The binder covers a patch made of a helix, the loop and strand that follow it, and the edge of a second helix. This surface mixes exposed hydrophobic side chains with several acidic ones. It belongs to the MntA family adenylyltransferase antitoxin of a type VII toxin-antitoxin system from Sellimonas.

Target sequence, possibly one domain of the protein: MCYTIDEIREKIEDTAQKYQIQQIILFGSYAKGTATEESDIDFVVHYGENCRGLKCIEFQLGLEDVLGKEVDVVNIKQVPHYLTRDILKEGLILYDVDRTRDEIDRRNHQVLQRYTEVTRAV

Starting nanobody (VHH): EVQLVESGGGLVRAGGSLRLSCAASLRPLKSVRAAIGWFRQDPGKEREFVAAISSRKSGTSYPDSVKGRFTISKDNARNAVYLQMNNLKPEDTAVYYCAVIFLDRTTGEVQVYWGQGTQVTVSS

Predicted structure:
Amino acid sequence: MCYTIDEIREKIEDTAQKYQIQQIILFGSYAKGTATEESDIDFVVHYGENCRGLKCIEFQLGLEDVLGKEVDVVNIKQVPHYLTRDILKEGLILYDVDRTRDEIDRRNHQVLQRYTEVTRAV
Amino acid sequence: EVQLVESGGGLVRAGGSLRLSCAASLRPLKSVRAAIGWFRQDPGKEREFVAAISSRKSGTSYPDSVKGRFTISKDNARNAVYLQMNNLKPEDTAVYYCAVIFLDRTTGEVQVYWGQGTQVTVSS
Repeated sequence: MCYTIDEIREKIEDTAQKYQIQQIILFGSYAKGTATEESDIDFVVHYGENCRGLKCIEFQLGLEDVLGKEVDVVNIKQVPHYLTRDILKEGLILYDVDRTRDEIDRRNHQVLQRYTEVTRAV
Repeated sequence: EVQLVESGGGLVRAGGSLRLSCAASLRPLKSVRAAIGWFRQDPGKEREFVAAISSRKSGTSYPDSVKGRFTISKDNARNAVYLQMNNLKPEDTAVYYCAVIFLDRTTGEVQVYWGQGTQVTVSS
């Protein structure tokens, strides 16, 4: 079973609010549209200052519970700075406390168009 | 039944390294989302989170006090989780506990199973 991007967004929202997460970015095969039933769901997360230590583990377990799948959660602050730009450029924003839905949708549309162009060129 | 057996503690000089091991039976938790981690405790203080790793994936978490010095890893063939502790400081002296952390789907609350602990002492 492969979730759509919208299904993932809907399922994770309450958990993100519960743990006061700043931003969740989808990346990897689900963002690119190449996921299979064996694919994990890959997230990059901006944790809030109040989500540290054990609460980060609770958040990851919570995501796995609502999705019924294994997830890979990367803390953006633990990624080398030279890789952060690529993650933020190529990922799809699923949750962001500082952006409006219109801003998120516009940004995600640009990323999705890029993936569609690559797929058609094959 | 969850069973946790810690080993690898001891006395080490500041700047040195130790590797803690936790042999964990996770068979009762196979149908439950879980993580395995390490906590530490000084006498008279609350237990402090040190590191965790997902039971099925490589997702790891650390507090700022140990980032870059401690690395958690797992060996699925041996059903073991390891904590590599490098560049040890006297303030790392504590009893280190292995723990299994899981979400109880019935209550929605996180539960923790504790090991018996292993002493780490870092001398000046």

All structures and binding effects described here are inferred by computation, and none has been measured. Residues are numbered sequentially along each chain, without an antibody numbering scheme. Each mutant is compared with its parent, the best design so far. The first parent is the starting nanobody, which the model cannot place reliably on the target.

## Mutant 1: R33V/G59T

Binder Arg33 in CDR1 becomes valine and Gly59 in CDR2 becomes threonine; neither has contacts that can be assigned. By the model, the mutant is less likely to bind, and it is dropped. Its placement is also uncertain, so the structure offers no explanation.

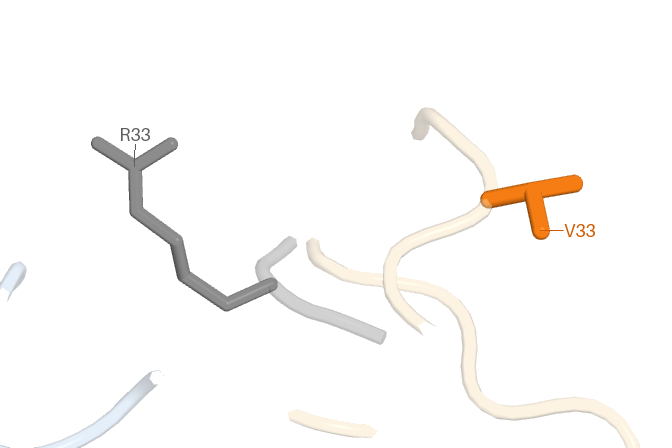
R33V, with the old side chain in gray and the new in orange; target residues, blue in close-ups, are too distant to be drawn. The close-ups each come from a single predicted structure, whose polar contacts are dashed; a bond that most other predictions lack is treated as absent in the text.

## Mutant 2: V110L

Binder Val110 in CDR3, with no defined partner, grows by one carbon to leucine. The predicted likelihood of binding is about the same, and the parent stays. The nanobody still has no settled position.

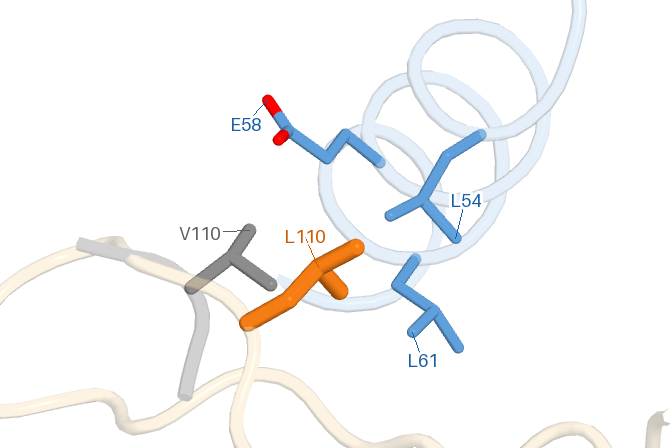
V110L, with target Leu54, Glu58 and Leu61.

## Mutant 3: R33K/L103K

Lysine replaces both binder Arg33 and CDR3 Leu103, whose contacts are unresolved. The model finds this pair less likely to bind, so neither is kept. Without a dependable complex, the cause is unknown.

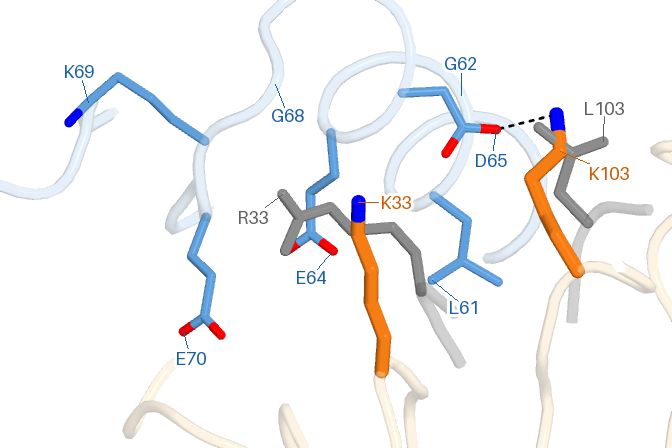
R33K/L103K, with target Leu61, Glu64, Asp65 and Glu70 among the residues drawn.

## Mutant 4: V32L/L103Y

Binder Val32 in CDR1 becomes leucine and Leu103 becomes tyrosine, again with no earlier contacts to go by. This mutant is more likely to bind, by the model, and becomes the parent.

An interface can now be described. Tyr103 lies against target Glu58, Leu61, Gly62 and Asp65, while Leu32 makes no consistent contact. Glycine leaves room on a helix surface for a flat ring, so tyrosine is the more plausible contributor, although the substitutions are not tested separately.

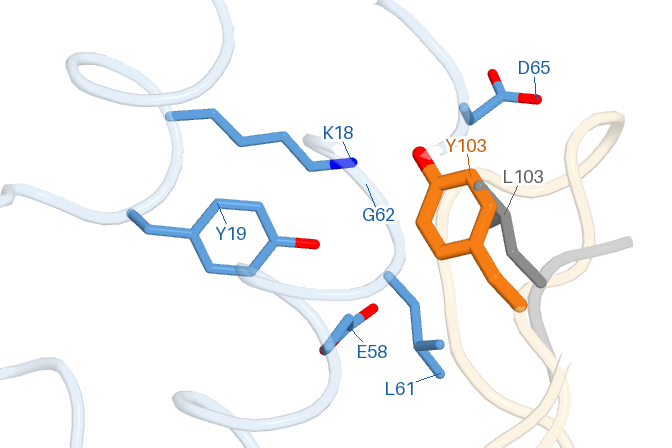
L103Y, with target Lys18, Tyr19, Glu58, Leu61, Gly62 and Asp65.

## Mutant 5: K57A/R105S

Binder Lys57 in CDR2 touches target Glu70 and forms a salt bridge with Asp40, and binder Arg105 in CDR3 forms one with target Asp65. They shrink to alanine and serine. The computed likelihood of binding rises, and both substitutions carry forward.

Ala57 still meets target Glu70, and Ser105 only grazes Asp65. Elsewhere, binder Ser58 gains a hydrogen bond to target Asp72, and Tyr103 loses contact with target Glu58. Exposed salt bridges often repay little of the cost of immobilizing long side chains, which may be why these two can be spared.

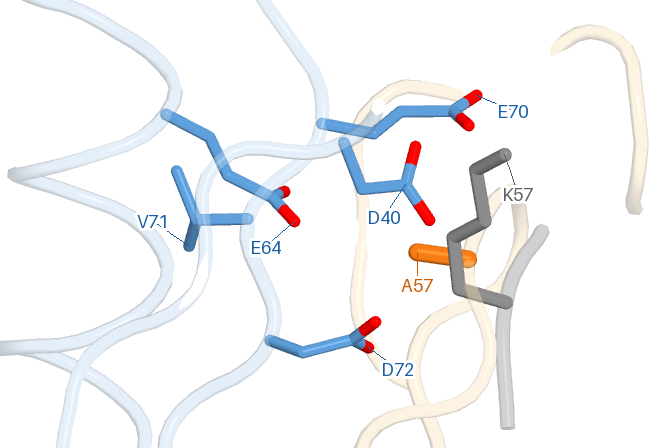
K57A, with target Asp40, Glu64, Glu70, Val71 and Asp72.

## Mutant 6: S58N

Asparagine replaces binder Ser58, the CDR2 residue hydrogen-bonded to target Asp72. The model rates binding about as likely as before, and the parent is retained. Asn58 finds no lasting partner, suggesting that the serine's bond contributes little.

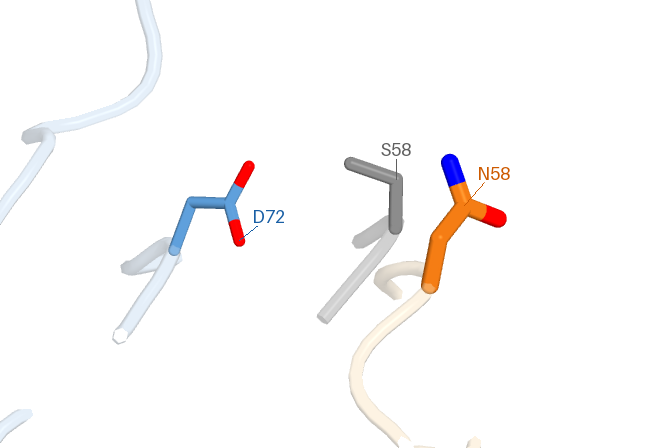
S58N, with target Asp72.

## Mutant 7: I101L/S105A

In CDR3, Ile101 rests on target Leu54 and Ser105 brushes target Asp65. Changing them to leucine and alanine makes binding less likely in the model, and the mutant is discarded. Both new residues keep the same partners, so the contacts do not explain the loss.

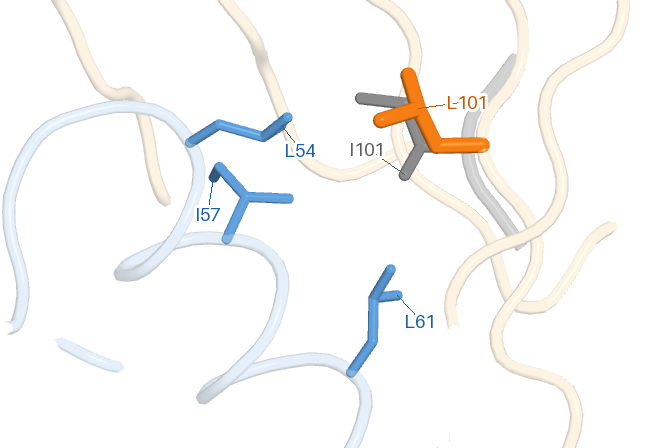
I101L, with target Leu54, Ile57 and Leu61.

## Mutant 8: R56A/S105Q

Binder Arg56 in CDR2, salt-bridged to target Glu70, becomes alanine, and Ser105, at the edge of target Asp65, becomes glutamine. By the model, the result is far less likely to bind, and the parent stands.

The nanobody can no longer be placed with confidence. Removing a long polar side chain from an acidic patch is a plausible cause, but the glutamine may share responsibility.

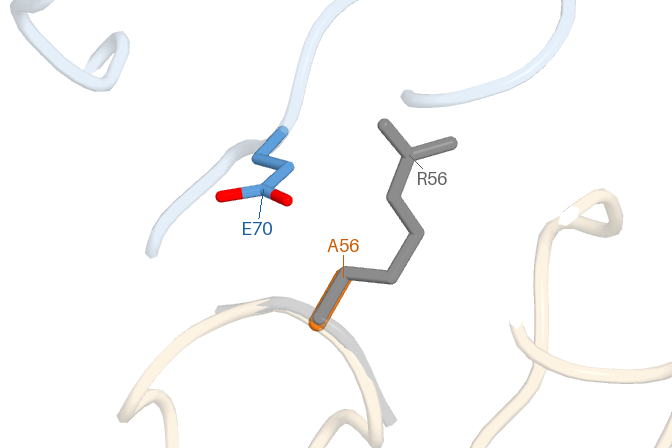
R56A, with target Glu70.

## Mutant 9: A57Y

Binder Ala57, which sits against target Glu70, is enlarged to tyrosine. Predicted binding becomes less likely, so alanine stays. The orientation of the complex turns uncertain. Since both alanine and flexible lysine can be accommodated here, the difficulty may be the ring's rigid bulk.

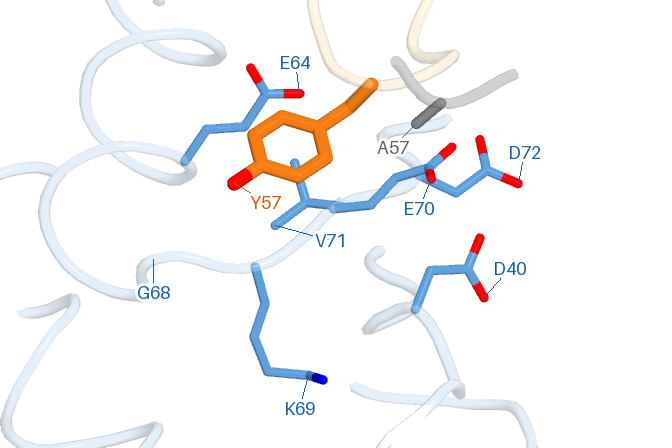
A57Y, with target residues including Asp40, Glu64, Glu70 and Asp72.

## Mutant 10: S61T/S105Q

Threonine replaces CDR2 Ser61, which contacts target Ile57, and glutamine replaces binder Ser105 beside target Asp65. The model judges the mutant less likely to bind, and it is set aside.

No reliable arrangement emerges. Threonine's extra methyl could crowd target Ile57, but S105Q has now appeared in two unfavorable mutants and could also be responsible.

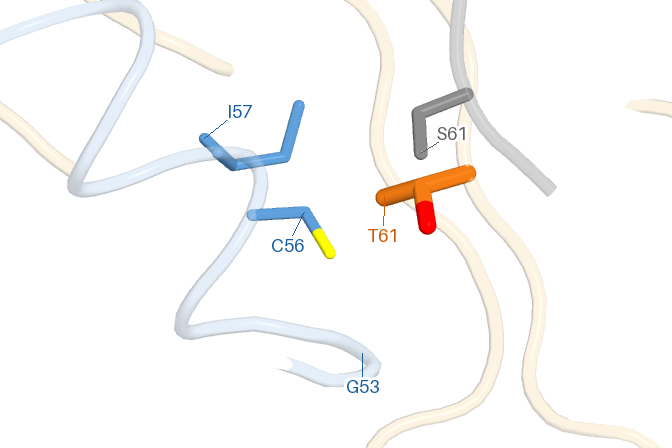
S61T, with target Gly53, Cys56 and Ile57.

## Mutant 11: A52Y/S105N

Binder Ala52 in CDR2 also lies against target Ile57. It becomes tyrosine, while Ser105, lightly touching target Asp65, becomes asparagine. The modelled likelihood of binding falls sharply, and both are rejected.

The complex loses its defined geometry. A tyrosine probably cannot fit where a methyl group meets the helix, though its effect is not isolated from the asparagine's.

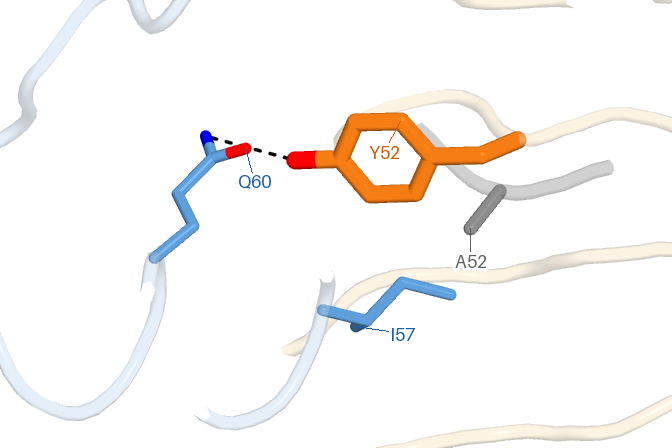
A52Y, with target Ile57 and Gln60.

## Mutant 12: R56V/G108P

Binder Arg56, paired with target Glu70, becomes valine. CDR3 Gly108, whose backbone hydrogen-bonds to target Lys18, becomes proline. This combination is far less likely to bind, according to the model, and is not kept.

Its position on the target is unresolved, and either substitution could be the reason. Valine offers nothing to a carboxylate, and proline restricts the backbone in a way that may turn it from target Lys18.

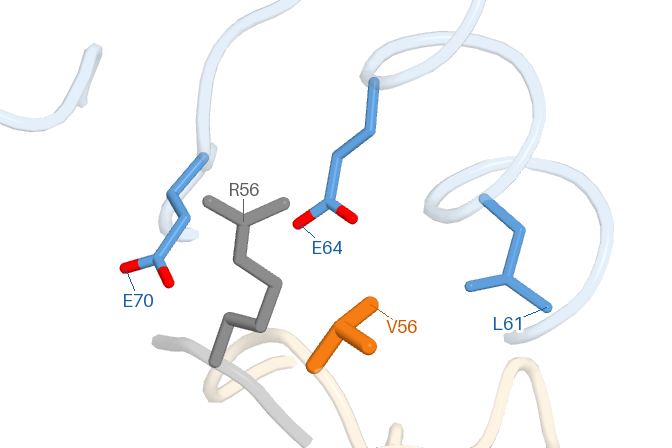
R56V, with target Leu61, Glu64 and Glu70.

## Mutant 13: R56H/A57K

Binder Arg56 and Ala57, both in contact with target Glu70, become histidine and lysine. The model sees essentially no change in the likelihood of binding, so the parent remains.

His56 hydrogen-bonds to target Glu64 and still touches Glu70, while Lys57 forms salt bridges with target Asp40 and Glu70. Binder Ser58 loses its bond to target Asp72. The lysine may take over the arginine's role, suggesting that this acidic patch can be satisfied in more than one way.

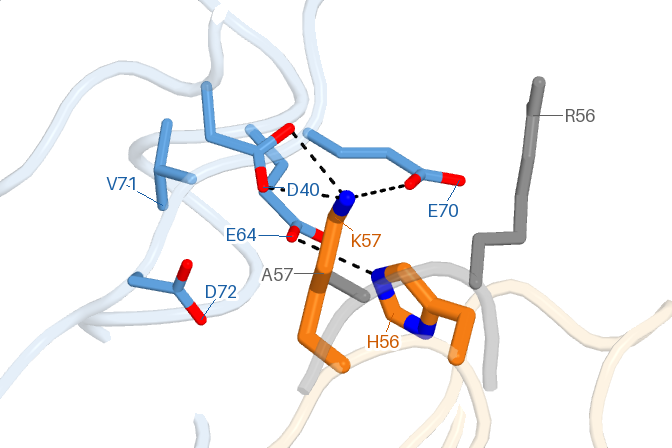
R56H/A57K, with target Asp40, Glu64, Glu70, Val71 and Asp72.

## Mutant 14: G59T/E109G

Binder Gly59, which only skims target Gln60 and Asp72, becomes threonine. CDR3 Glu109, with no regular partner, becomes glycine. Binding is more likely by the model, making this the new parent.

Thr59 presses against target Gln60 and hydrogen-bonds to Asp72 and the backbone of Val73. Binder Ala57 gains contact with target Asp72, and Gly109 just reaches target Lys18. Threonine plausibly ties CDR2 to the strand, though removing a negative charge near an acidic target may help too. In mutant 1, any benefit of G59T may have been masked by R33V or by the lack of a settled interface.

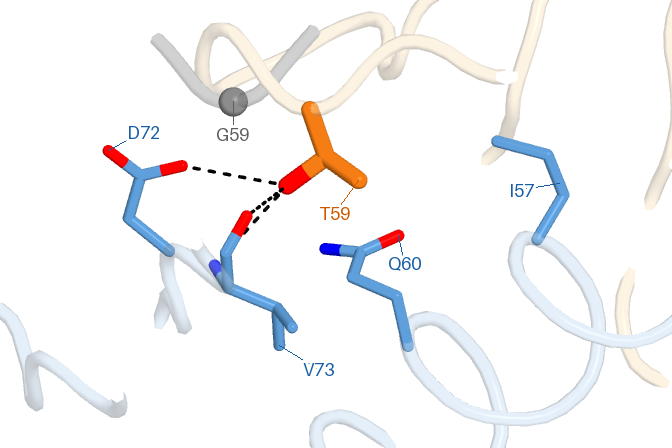
G59T, with target Ile57, Gln60, Asp72 and Val73.

## Mutant 15: V110L

Binder Val110, which in this parent contacts target Glu58, becomes leucine. The model finds the mutant more likely to bind, and it is adopted.

Leu110 keeps that contact and also reaches target Leu54, probably burying more hydrophobic surface. The same substitution makes no clear difference in mutant 2, so the added reach seems useful only once the loop is positioned.

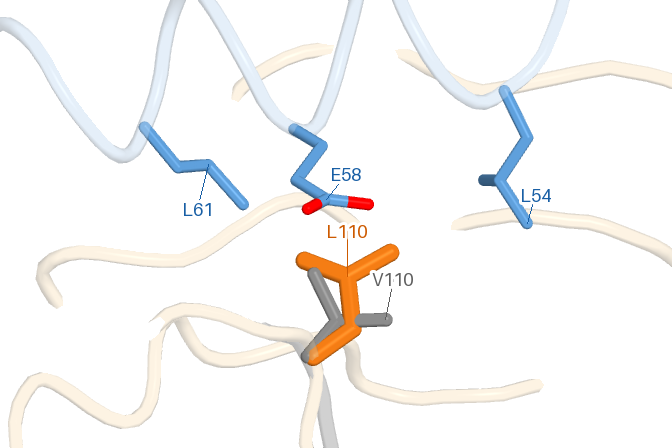
V110L, with target Leu54, Glu58 and Leu61.

## The resulting design and what the target favors

Mutant 15 is the best design overall: EVQLVESGGGLVRAGGSLRLSCAASLRPLKSLRAAIGWFRQDPGKEREFVAAISSRASTTSYPDSVKGRFTISKDNARNAVYLQMNNLKPEDTAVYYCAVIFYDSTTGGLQVYWGQGTQVTVSS

It carries V32L/K57A/G59T/L103Y/R105S/E109G/V110L. By the model, it is far more likely to bind than the starting nanobody, and its interface is predicted with moderate confidence.

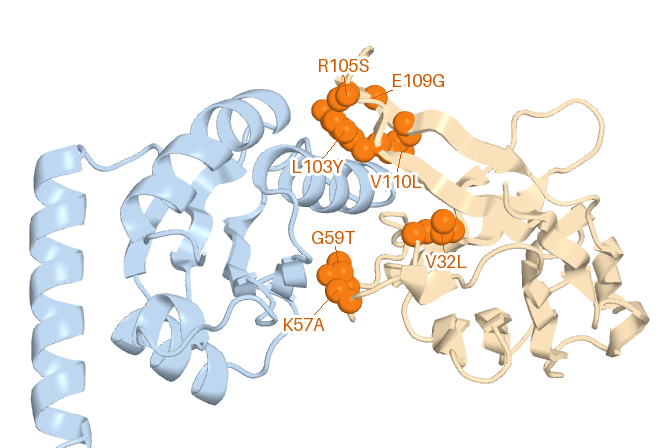
The final complex, with the target in pale blue, the binder in pale orange and the side chains that differ from the start as orange spheres.

Along the target's helix, the predictions favor aromatic and aliphatic cover. Binder Tyr103 spans target Glu58, Leu61, Gly62 and Asp65 and, like the Gly108 backbone, hydrogen-bonds to target Lys18. Binder Leu110 and framework Phe39 and Phe49 gather around target Leu54. Small residues, binder Ala52 and Ser61, appear to suit target Ile57, with the serine also bonding to the target's Gly53 backbone.

Around this core, the predictions favor polar partners. Binder Thr59 bonds to the backbone of target Val73, and Arg33 to that of target Gly68. Framework Asp64 forms a salt bridge with target Arg52, and binder Arg56 lies against target Glu70. One positive side chain at binder position 56 or 57 seems sufficient.

The predictions argue against tyrosine at binder position 57. On the weaker evidence of paired substitutions, they also disfavor added bulk at 52 or 61, alanine or valine at 56, and proline at 108. Additional salt bridges do not reliably improve predicted binding, which appears to depend more on side chains sized to fit the surface.